User: What chemical problem does this site on Eubacterium 5-formyltetrahydrofolate cyclo-ligase pose for an antibody Fv?

Target: MDLNILRKEIKQKRLSLDYQKFELYNLEINNTIINSKIYNSSKVVYCYCSVNNEVDMTLLMSDCLNKGKILALPKVIGNDMTFYTITDFNQLKKGYMKIPEPVTDNIAPKPDIVIVPGLAFTKEGKRIGYGAGFYDRYLKNIDTYKIGVGFNFQIVDELKQHENDINLDTIITNQIV

Starting design: VH: EVQLVQSGAEVKKPGESLKISCKGSGYISTSDNVHWVRQAPGQRLEWMGSIDMFFGDPAYNQKFKDRFVFSLDTSVSTAYLQISSLKAEDTAVYYCARAVLQTLPYWGQGTTVTVSS VL: DIQMTQSPSSVSASVGDRVTITCSASQGDDDGLNWYQQKPGKAPKLLIYHAKNKRSGVPSRFSGSGSGTDFTLTISSLQPEDFATYYCQYNEDDLYTFGGGTKLEIK

The predicted pose of the binder on its target:
Amino acid sequence: MDLNILRKEIKQKRLSLDYQKFELYNLEINNTIINSKIYNSSKVVYCYCSVNNEVDMTLLMSDCLNKGKILALPKVIGNDMTFYTITDFNQLKKGYMKIPEPVTDNIAPKPDIVIVPGLAFTKEGKRIGYGAGFYDRYLKNIDTYKIGVGFNFQIVDELKQHENDINLDTIITNQIV
Amino acid sequence: EVQLVQSGAEVKKPGESLKISCKGSGYISTSDNVHWVRQAPGQRLEWMGSIDMFFGDPAYNQKFKDRFVFSLDTSVSTAYLQISSLKAEDTAVYYCARAVLQTLPYWGQGTTVTVSS
Amino acid sequence: DIQMTQSPSSVSASVGDRVTITCSASQGDDDGLNWYQQKPGKAPKLLIYHAKNKRSGVPSRFSGSGSGTDFTLTISSLQPEDFATYYCQYNEDDLYTFGGGTKLEIK
């Protein structure tokens, strides 16, 4: 499938998403992860701040902080992405592409799990990002459990990946339609 | 269920100041924004700007960069609009609204402000 | 900055009439245009989001169409409760812009 066609299709599906379903799907996805064994046994969690109608992961991030887990979020500097720990959401400021980023200097320890956004996924764990390759480059060098998150309309039957594209261990979407 | 409850009507004199509250219920996310919209009597809706409910970062329409201050108290899930040096032309209904997916599906009931000598 | 031209500014119509309201943006691509209904003394109410999607509970007589820079709200058979002011609203880069409004009055 042409990547430009896929981007347009996903954008159109996001634009048609009703706001009440958006809120419901976010709640379902966050609770699925919060209730999972892999998350509850994890000490270090990498997550992201959502933009552009991505799955909103605020509940998971709040749960991390409330349970005393180490929460880390990405910061983009030049062409590179690095994860920094936060202990309070007031340590975030909007940066690259208006994405909230850490203002702390505390480079995160190795993650137990990484929550990964994307444009599209397959049920088998293939992922395509938004084109800049930040997650693919970062995660290529890290042996960790990778959880993709997306809405169910972002699941496609097949994806052509490049050599550097990473595969995920599980994909979590809304089950409610 | 998101509900936005605004403080009550105000009658003020020119030169005074006021502070309108907008209390939200329900979940607050890192992507939540509260928008302020003004409507003078018989006039169109005017977007004044927004404040991020989680981080407290305001963004203003250029027209409303002076005398209008958005603020936030996250401990009580309340956004505020402060207007200083009130003028007769500030007479309007002021709405808060919560954005979802670049739409405004949730609105407060409005706060009527009357500025007269 | 996006400028919105909404027309007409007012329209008088009878129950059962078909009414069409238009919005034009000075620039844009294909998203961010919403329609609201406002009755006197009430807050605006979202009707149509992202050009053509009806909010849950909005009657089937309301429809939105258009893309790019030109958008239309249509009421196919006007009912007594539809007499209100209608606003379009576009957003770009977290800046929101309302159209001038269309007051729909009973004839």
């Amino acid at each position: 499938m042409d990547l430009n066609i896929l981007r347009k299709e996903i954008k159109q599906k996001r634009l048609s998403l009703d706001y009440q379903k958006f809120e419901l799907y976010n709640l379902e996805i966050n609770n699925t992860i919060i209730n999972s064994k892999i998350y509850n046994s994890s000490k270090v969690v990498y997550c992201y701040c959502s933009v552009n109608n991505e799955v909103d992961m605020t509940l998971l991030m709040s749960d991390c902080l409330n349970k005393g887990k180490i929460l880390a979020l990405p910061k983009v500097i030049g062409n590179d992405m690095t994860f920094y720990t936060i202990t309070d959401f007031n340590q975030l400021k909007k940066g690259y592409m208006k994405i909230p980023e850490p203002v702390t200097d505390n480079i995160a320890p190795k993650p137990d799990i990484v929550i990964v956004p994307g444009l599209a996924f397959t049920k088998e764990g293939k992922r395509i990002g938004y084109g800049a390759g930040f997650y693919d480059r970062y995660l290529k060098n890290i042996d960790t459990y990778k959880i993709g998150v997306g809405f169910n309309f972002q699941i496609v039957d097949e994806l052509k990946q490049h050599e550097n594209d990473i595969n995920l261990d599980t994909i979590i979407t809304n089950q409610i339609v | 269920e998101v509900q936005l409850v605004q403080s009550g009507a105000e009658v003020k004199k020119p030169g005074e100041s006021l502070k309108i509250s907008c209390k939200g219920s329900g979940y607050i996310s890192t992507s939540d924004n509260v928008h302020w919209v003004r409507q003078a009597p018989g006039q169109r809706l005017e977007w004044m700007g927004s404040i991020d409910m989680f981080f407290g970062d305001p963004a203003y329409n250029q027209k409303f960069k002076d005398r209008f201050v958005f603020s936030l108290d996250t401990s009580v899930s309340t956004a505020y609009l402060q207007i200083s040096s009130l003028k007769a032309e500030d007479t309007a209904v002021y709405y808060c609204a919560r954005a979802v997916l670049q739409t405004l599906p949730y609105w407060g009931q409005g706060t009527t402000v009357t500025v007269s000598s | 900055d996006i400028q919105m031209t909404q027309s007409p500014s007012s329209v008088s119509a009878s129950v059962g009439d078909r009414v069409t309201i238009t919005c034009s943006a000075s620039q844009g691509d294909d998203d961010g245009l919403n329609w609201y209904q406002q009755k006197p003394g009430k807050a605006p109410k979202l009707l149509i989001y992202h050009a053509k999607n009806k909010r849950s509970g909005v009657p089937s007589r309301f429809s939105g169409s258009g893309s790019g820079t030109d958008f239309t709200l249509t009421i196919s058979s006007l009912q007594p409760e539809d007499f209100a002011t209608y606003y379009c609203q576009y957003n770009e880069d977290d800046l929101y812009t309302f159209g001038g409004g269309t007051k729909l009055e009973i004839k």

Advisor: The surface mixes aromatic and aliphatic side chains with charged ones, so a binder must cover greasy patches without stranding polar groups. All structures and binding effects here are computed, not measured.

Numbering is sequential along each chain. Binder residues carry VH or VL, and the rest are the target's. Each candidate is compared with the working design, which changes only when I say so.

User: VH F55, in CDR-H2, rests against L92 and P100. Is binding preserved, improved or reduced following VH F55→Y?

Advisor: Sharply reduced, in the prediction. No reliable pose emerges, so it is unclear why an added hydroxyl costs so much in this setting.

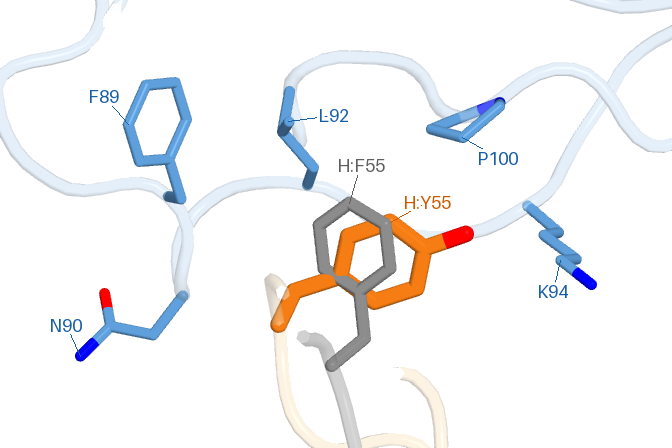
VH F55→Y near target F89, N90, L92, K94 and P100, with the old side chain gray, the new one orange and target residues blue. The close-ups each come from a single predicted structure, whose polar contacts are dashed; only those that persist from model to model count as bonds in the text.

User: VH F54 leans on F89. Would VH F54→T be a gain or a loss?

Advisor: A large predicted loss, with no dependable pose. Threonine is probably too small and polar to cover F89.

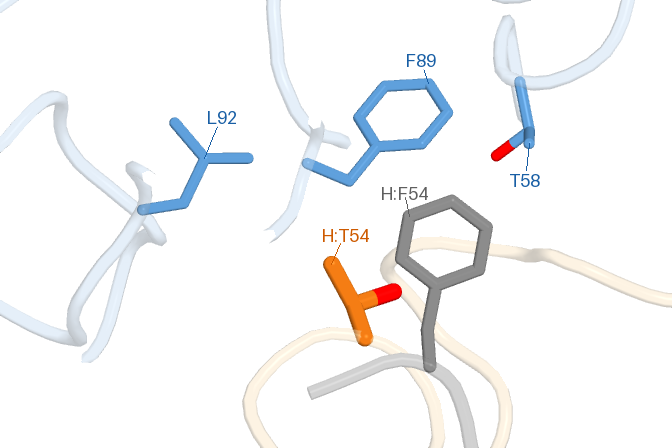
VH F54→T beside target T58, F89 and L92.

User: VL D31, in CDR-L1, has no stable target contact. Is VL D31→V a help, a hindrance or neither?

Advisor: A predicted hindrance. Valine finds no partner either, while VH Y27 loses its packing with T58 and VL Y49 with S16. The effect may be indirect.

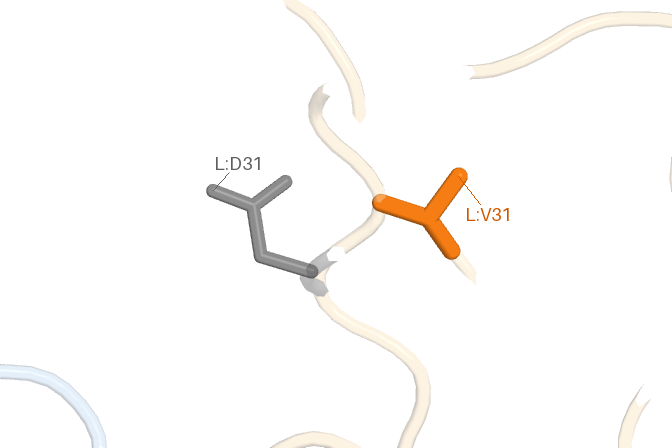
VL D31→V, with the old binder overlaid on the new pose and no target residue close enough to draw.

User: Is the binder improved by VL D31→W at that same unengaged position?

Advisor: It appears not; predicted binding worsens. Tryptophan reaches L15 and N53, but VL Y49 and VL N53 lose hold of S16. Both hydrophobic replacements disturb that area, suggesting aspartate suits this loop better.

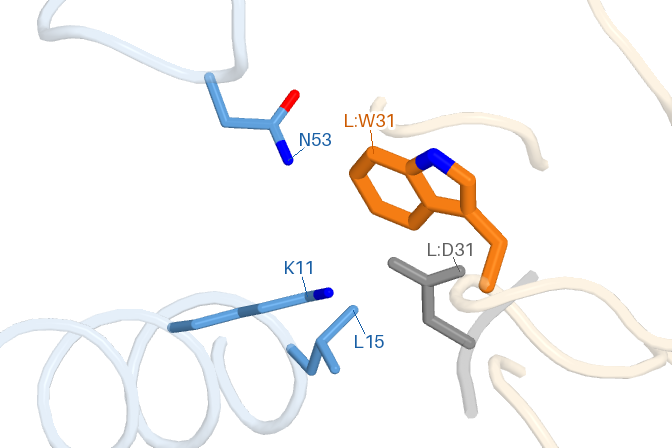
VL D31→W with target K11, L15 and N53.

User: VH V100, in CDR-H3, sits against Y19 and F22. How does VH V100→T affect the bound state?

Advisor: The modelled complex is strongly destabilised. Threonine touches both rings, but the VL D30 salt bridge to K11 and the VL Y49 contacts with S16 vanish. The shape is similar, so a hydroxyl on this aromatic patch is the likely cost.

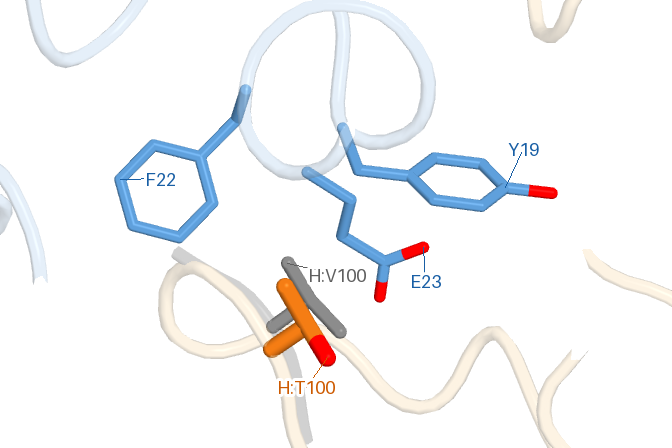
VH V100→T against target Y19, F22 and E23.

User: VL H50, in CDR-L2, touches L15. Does VL H50→Y preserve, improve or reduce binding?

Advisor: It greatly reduces predicted binding. Tyrosine makes no lasting contact, and the pose shifts, pulling VH V100 and VH L101 off F22. The larger ring may not fit.

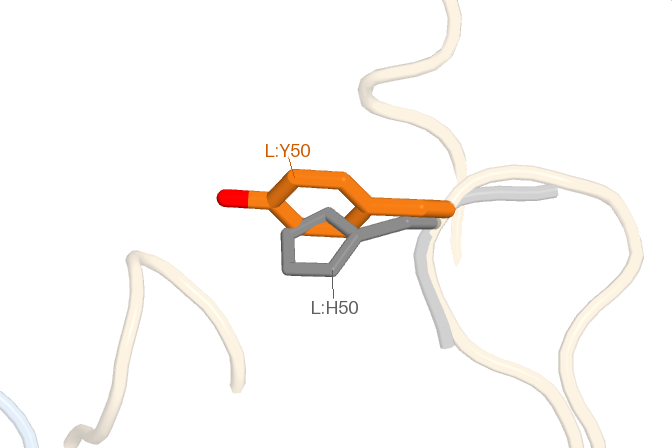
VL H50→Y, with the old binder overlaid on the new pose and no target residue within drawing range.

User: VH L101 contacts F22 and N53. Would VH L101→R be a gain or a loss?

Advisor: A predicted gain, and this becomes the working design. Arginine keeps those contacts, adds L17 and hydrogen-bonds to the backbone of R14, L15 and L17. Its stem probably does leucine's job while its tip satisfies carbonyls at the helix end.

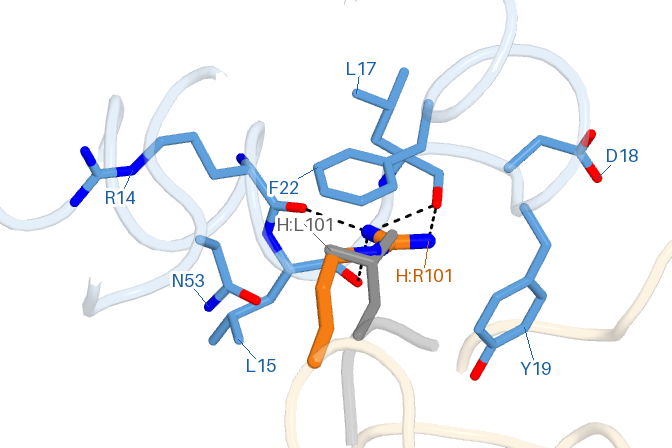
VH L101→R among target R14, L15, L17, D18, Y19, F22 and N53.

User: What is your verdict on VL H50→M, replacing the histidine against L15?

Advisor: A major hindrance, as modelled, with no trustworthy pose. Given the tyrosine result, histidine's compact, polar ring may be what fits here.

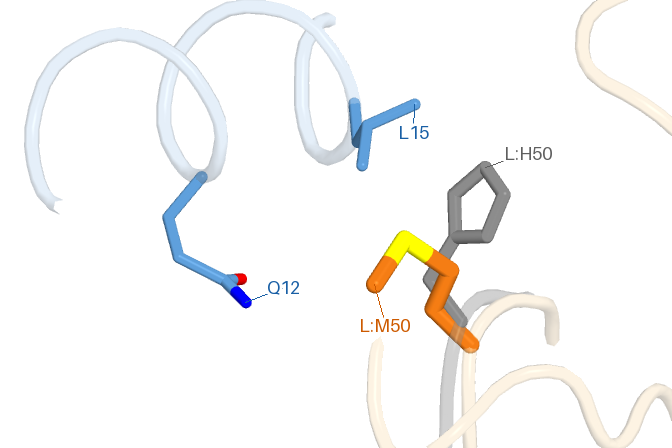
VL H50→M near target Q12 and L15.

User: VL D31 and VL K52 now just graze Q12. Do VL D31→L and VL K52→R together improve the binder?

Advisor: It appears not; predicted binding is far worse, and the pose is uncertain. Neither mutation can be blamed alone, though leucine fits the poor showing of hydrophobics at VL 31.

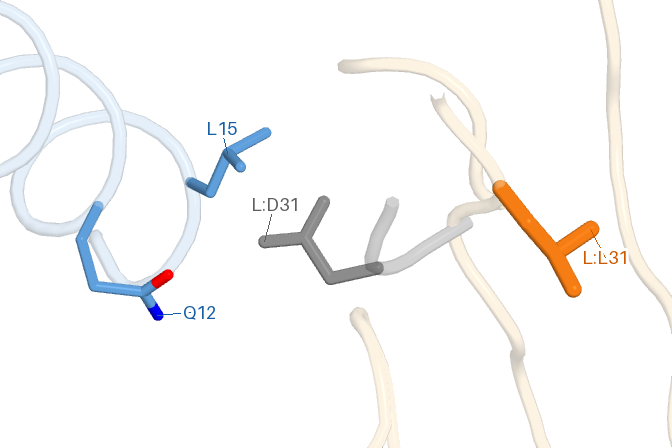
VL D31→L near target Q12 and L15, with the variant overlaid on the earlier design's pose.

User: VH P105 lies against Y19, which VH Y106 only brushes. What do VH P105→M and VH Y106→E do to the bound state?

Advisor: They are predicted to destabilise it severely, leaving no convincing pose. Lost proline rigidity or a new charge near Y19 could be responsible.

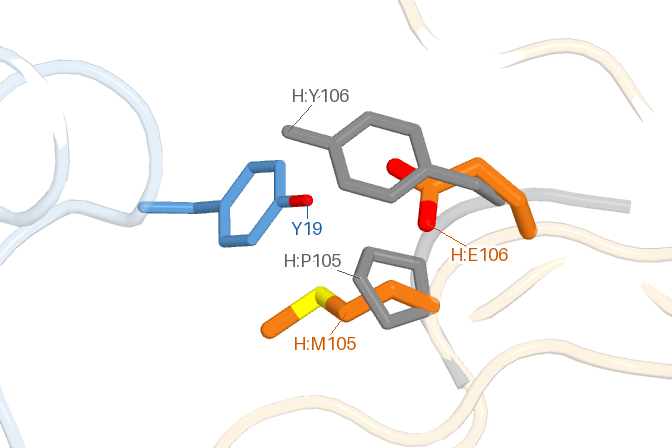
VH P105→M and VH Y106→E beside target Y19.

User: VH N33, in CDR-H1, skims K94, as VH Y106 does Y19. Is binding preserved, improved or reduced following VH N33→V with VH Y106→M?

Advisor: Reduced, the prediction says. Valine holds no contact. Methionine settles against Y19, but VH T103 loses its hydrogen bond there, and VL L46 and VL Y49 their packing. Rearrangement around Y19 may be the cost, though neither mutation is isolated.

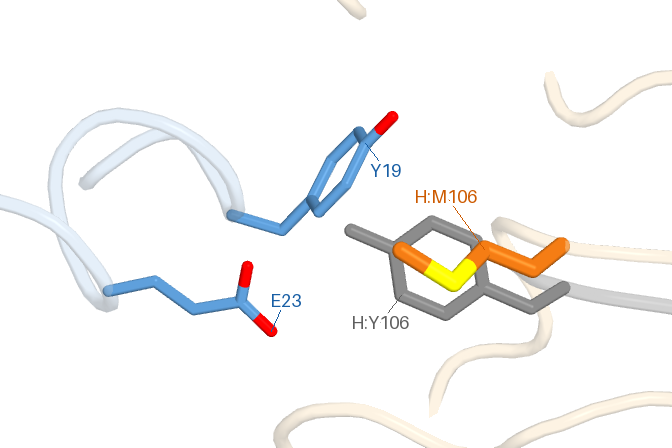
VH Y106→M with target Y19 and E23.

User: Framework residue VL Y49 hydrogen-bonds to the S16 backbone and lies against S16 and Y19. Is VL Y49→I a gain or a loss?

Advisor: A heavy computed loss, without a credible pose. Isoleucine offers neither a flat ring nor a side-chain hydrogen bond, and either may matter.

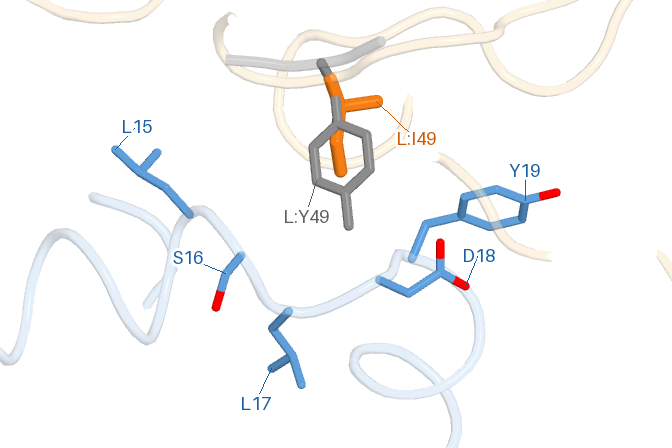
VL Y49→I beside target L15, S16, L17, D18 and Y19.

User: VH F54 touches T58 and F89, and VH F55 touches L92 and P100. Do VH F54→L and VH F55→Y together help or hinder?

Advisor: They are predicted to help, and both enter the working design. Leucine keeps F89, tyrosine adds N90 to the old contacts, and VH Y27 gains a hydrogen bond to D56. The same tyrosine fares badly in the starting design, so context matters. A smaller neighbour may make room for it, but VH R101 is also present now.

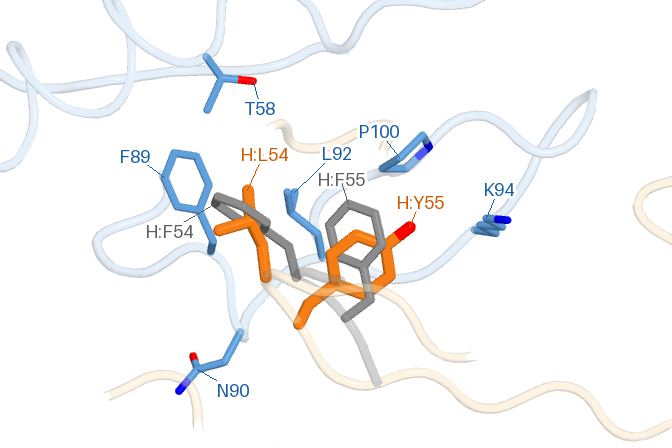
VH F54→L and VH F55→Y with target T58, F89, N90, L92, K94 and P100.

User: VH L54 covers F89, while VL Y49 bonds to the S16 and L17 backbone and touches Y19. Is the binder improved by VH L54→S with VL Y49→W?

Advisor: It appears not; predicted binding falls steeply. Serine hardly reaches F89. Tryptophan spreads from S16 to Y19 and bonds to the L15 backbone instead. Either could be responsible, though serine echoes threonine's poor result at VH 54.

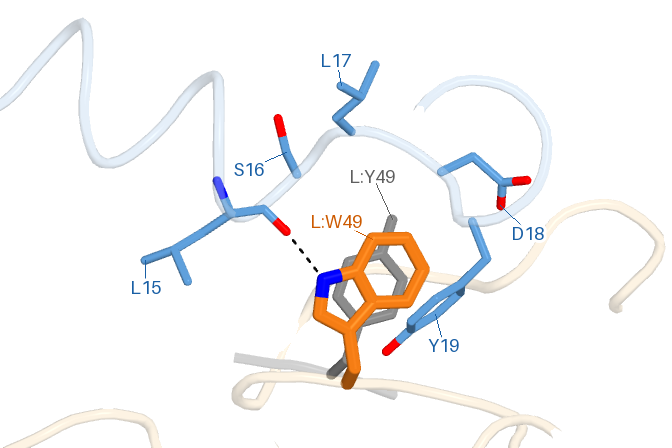
VL Y49→W along target L15, S16, L17, D18 and Y19.

User: How would you characterise VH P105→M alone, replacing the proline against Y19?

Advisor: The modelled bound state is destabilised. Methionine still touches Y19, but VL L46 and VL R55 no longer do. The longer, flexible chain probably disrupts the packing around that ring.

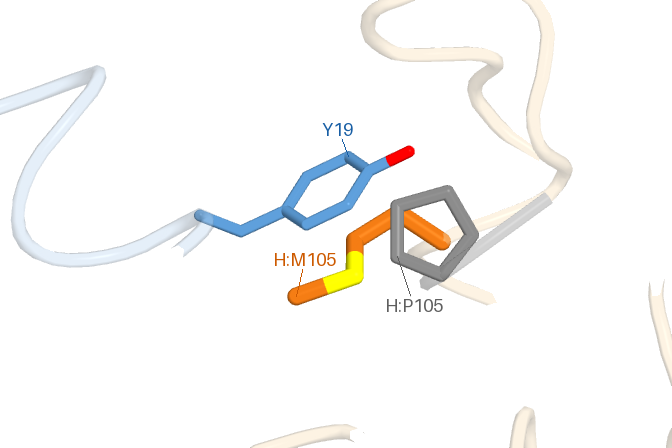
VH P105→M against target Y19.

User: VH D52 forms a salt bridge with K94. Is binding preserved, improved or reduced following VH D52→N?

Advisor: Improved, by prediction, so it joins the working design. Asparagine has no persistent target contact, but VH S31 gains a hydrogen bond to the S50 backbone and VL D93 meets K98. These contacts do not clearly explain the gain; perhaps the salt bridge does not repay its desolvation cost.

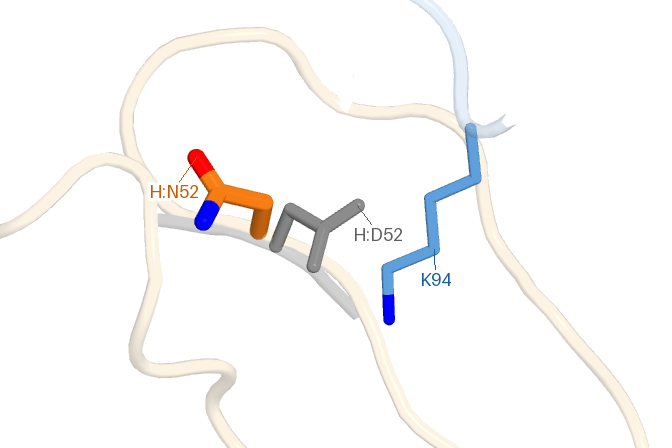
VH D52→N near target K94.

User: VH N33 grazes K94, and VH R101 bonds to the R14 and L17 backbone. Would VH N33→Y with VH R101→L be a gain or a loss?

Advisor: A large predicted loss. Tyrosine lies against K94 and leucine contacts L17, Y19, F22 and N53, but arginine's backbone bonds disappear, as do those from VH S31 to S50. Losing arginine probably contributes, given its earlier advantage over leucine, though tyrosine's share is unknown.

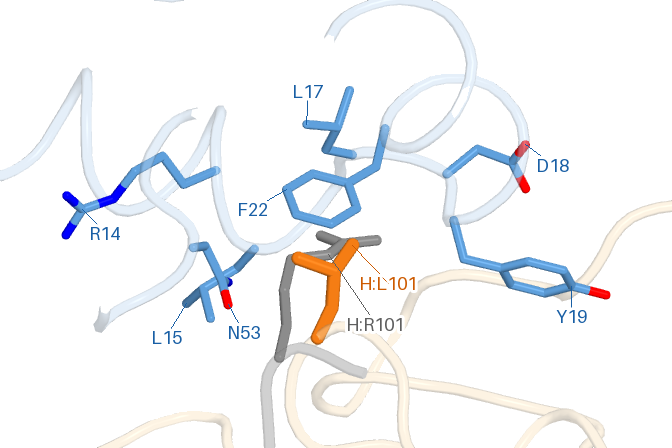
VH R101→L among target R14, L15, L17, D18, Y19, F22 and N53.

User: Which design is best overall?

Advisor: The one carrying VH D52→N, F54→L, F55→Y and L101→R. It is predicted to bind far better than the start, with a confidently modelled interface.

Final design: VH: EVQLVQSGAEVKKPGESLKISCKGSGYISTSDNVHWVRQAPGQRLEWMGSINMLYGDPAYNQKFKDRFVFSLDTSVSTAYLQISSLKAEDTAVYYCARAVRQTLPYWGQGTTVTVSS VL: DIQMTQSPSSVSASVGDRVTITCSASQGDDDGLNWYQQKPGKAPKLLIYHAKNKRSGVPSRFSGSGSGTDFTLTISSLQPEDFATYYCQYNEDDLYTFGGGTKLEIK

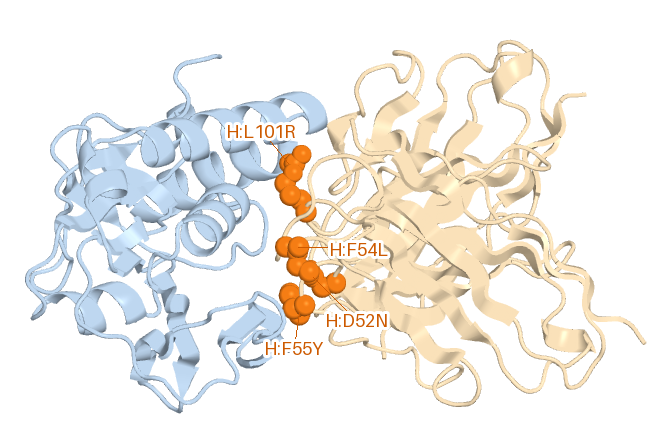
The whole final complex, with the target pale blue, the binder pale orange and side chains that differ from the start as orange spheres.

User: What does this target want from a binder?

Advisor: Around Y19 and F22, the predictions favor compact, nonpolar valine at VH 100 and proline at VH 105. Along R14 to L17, they favor side chains that hydrogen-bond to backbone, namely arginine at VH 101 and tyrosine at VL 49, with histidine at VL 50 against L15.

Across F89, L92 and P100, they favor leucine at VH 54 paired with tyrosine at VH 55, and neutral asparagine nearby at VH 52. Aspartate suits VL 31, which bridges to K11 in the final model, while CDR-H1 supplies hydrogen bonds to S50, D56 and T58.

They disfavor small polar residues at VH 54 or VH 100, hydrophobics at VL 31, and added bulk that disturbs the contacts around S16 and Y19.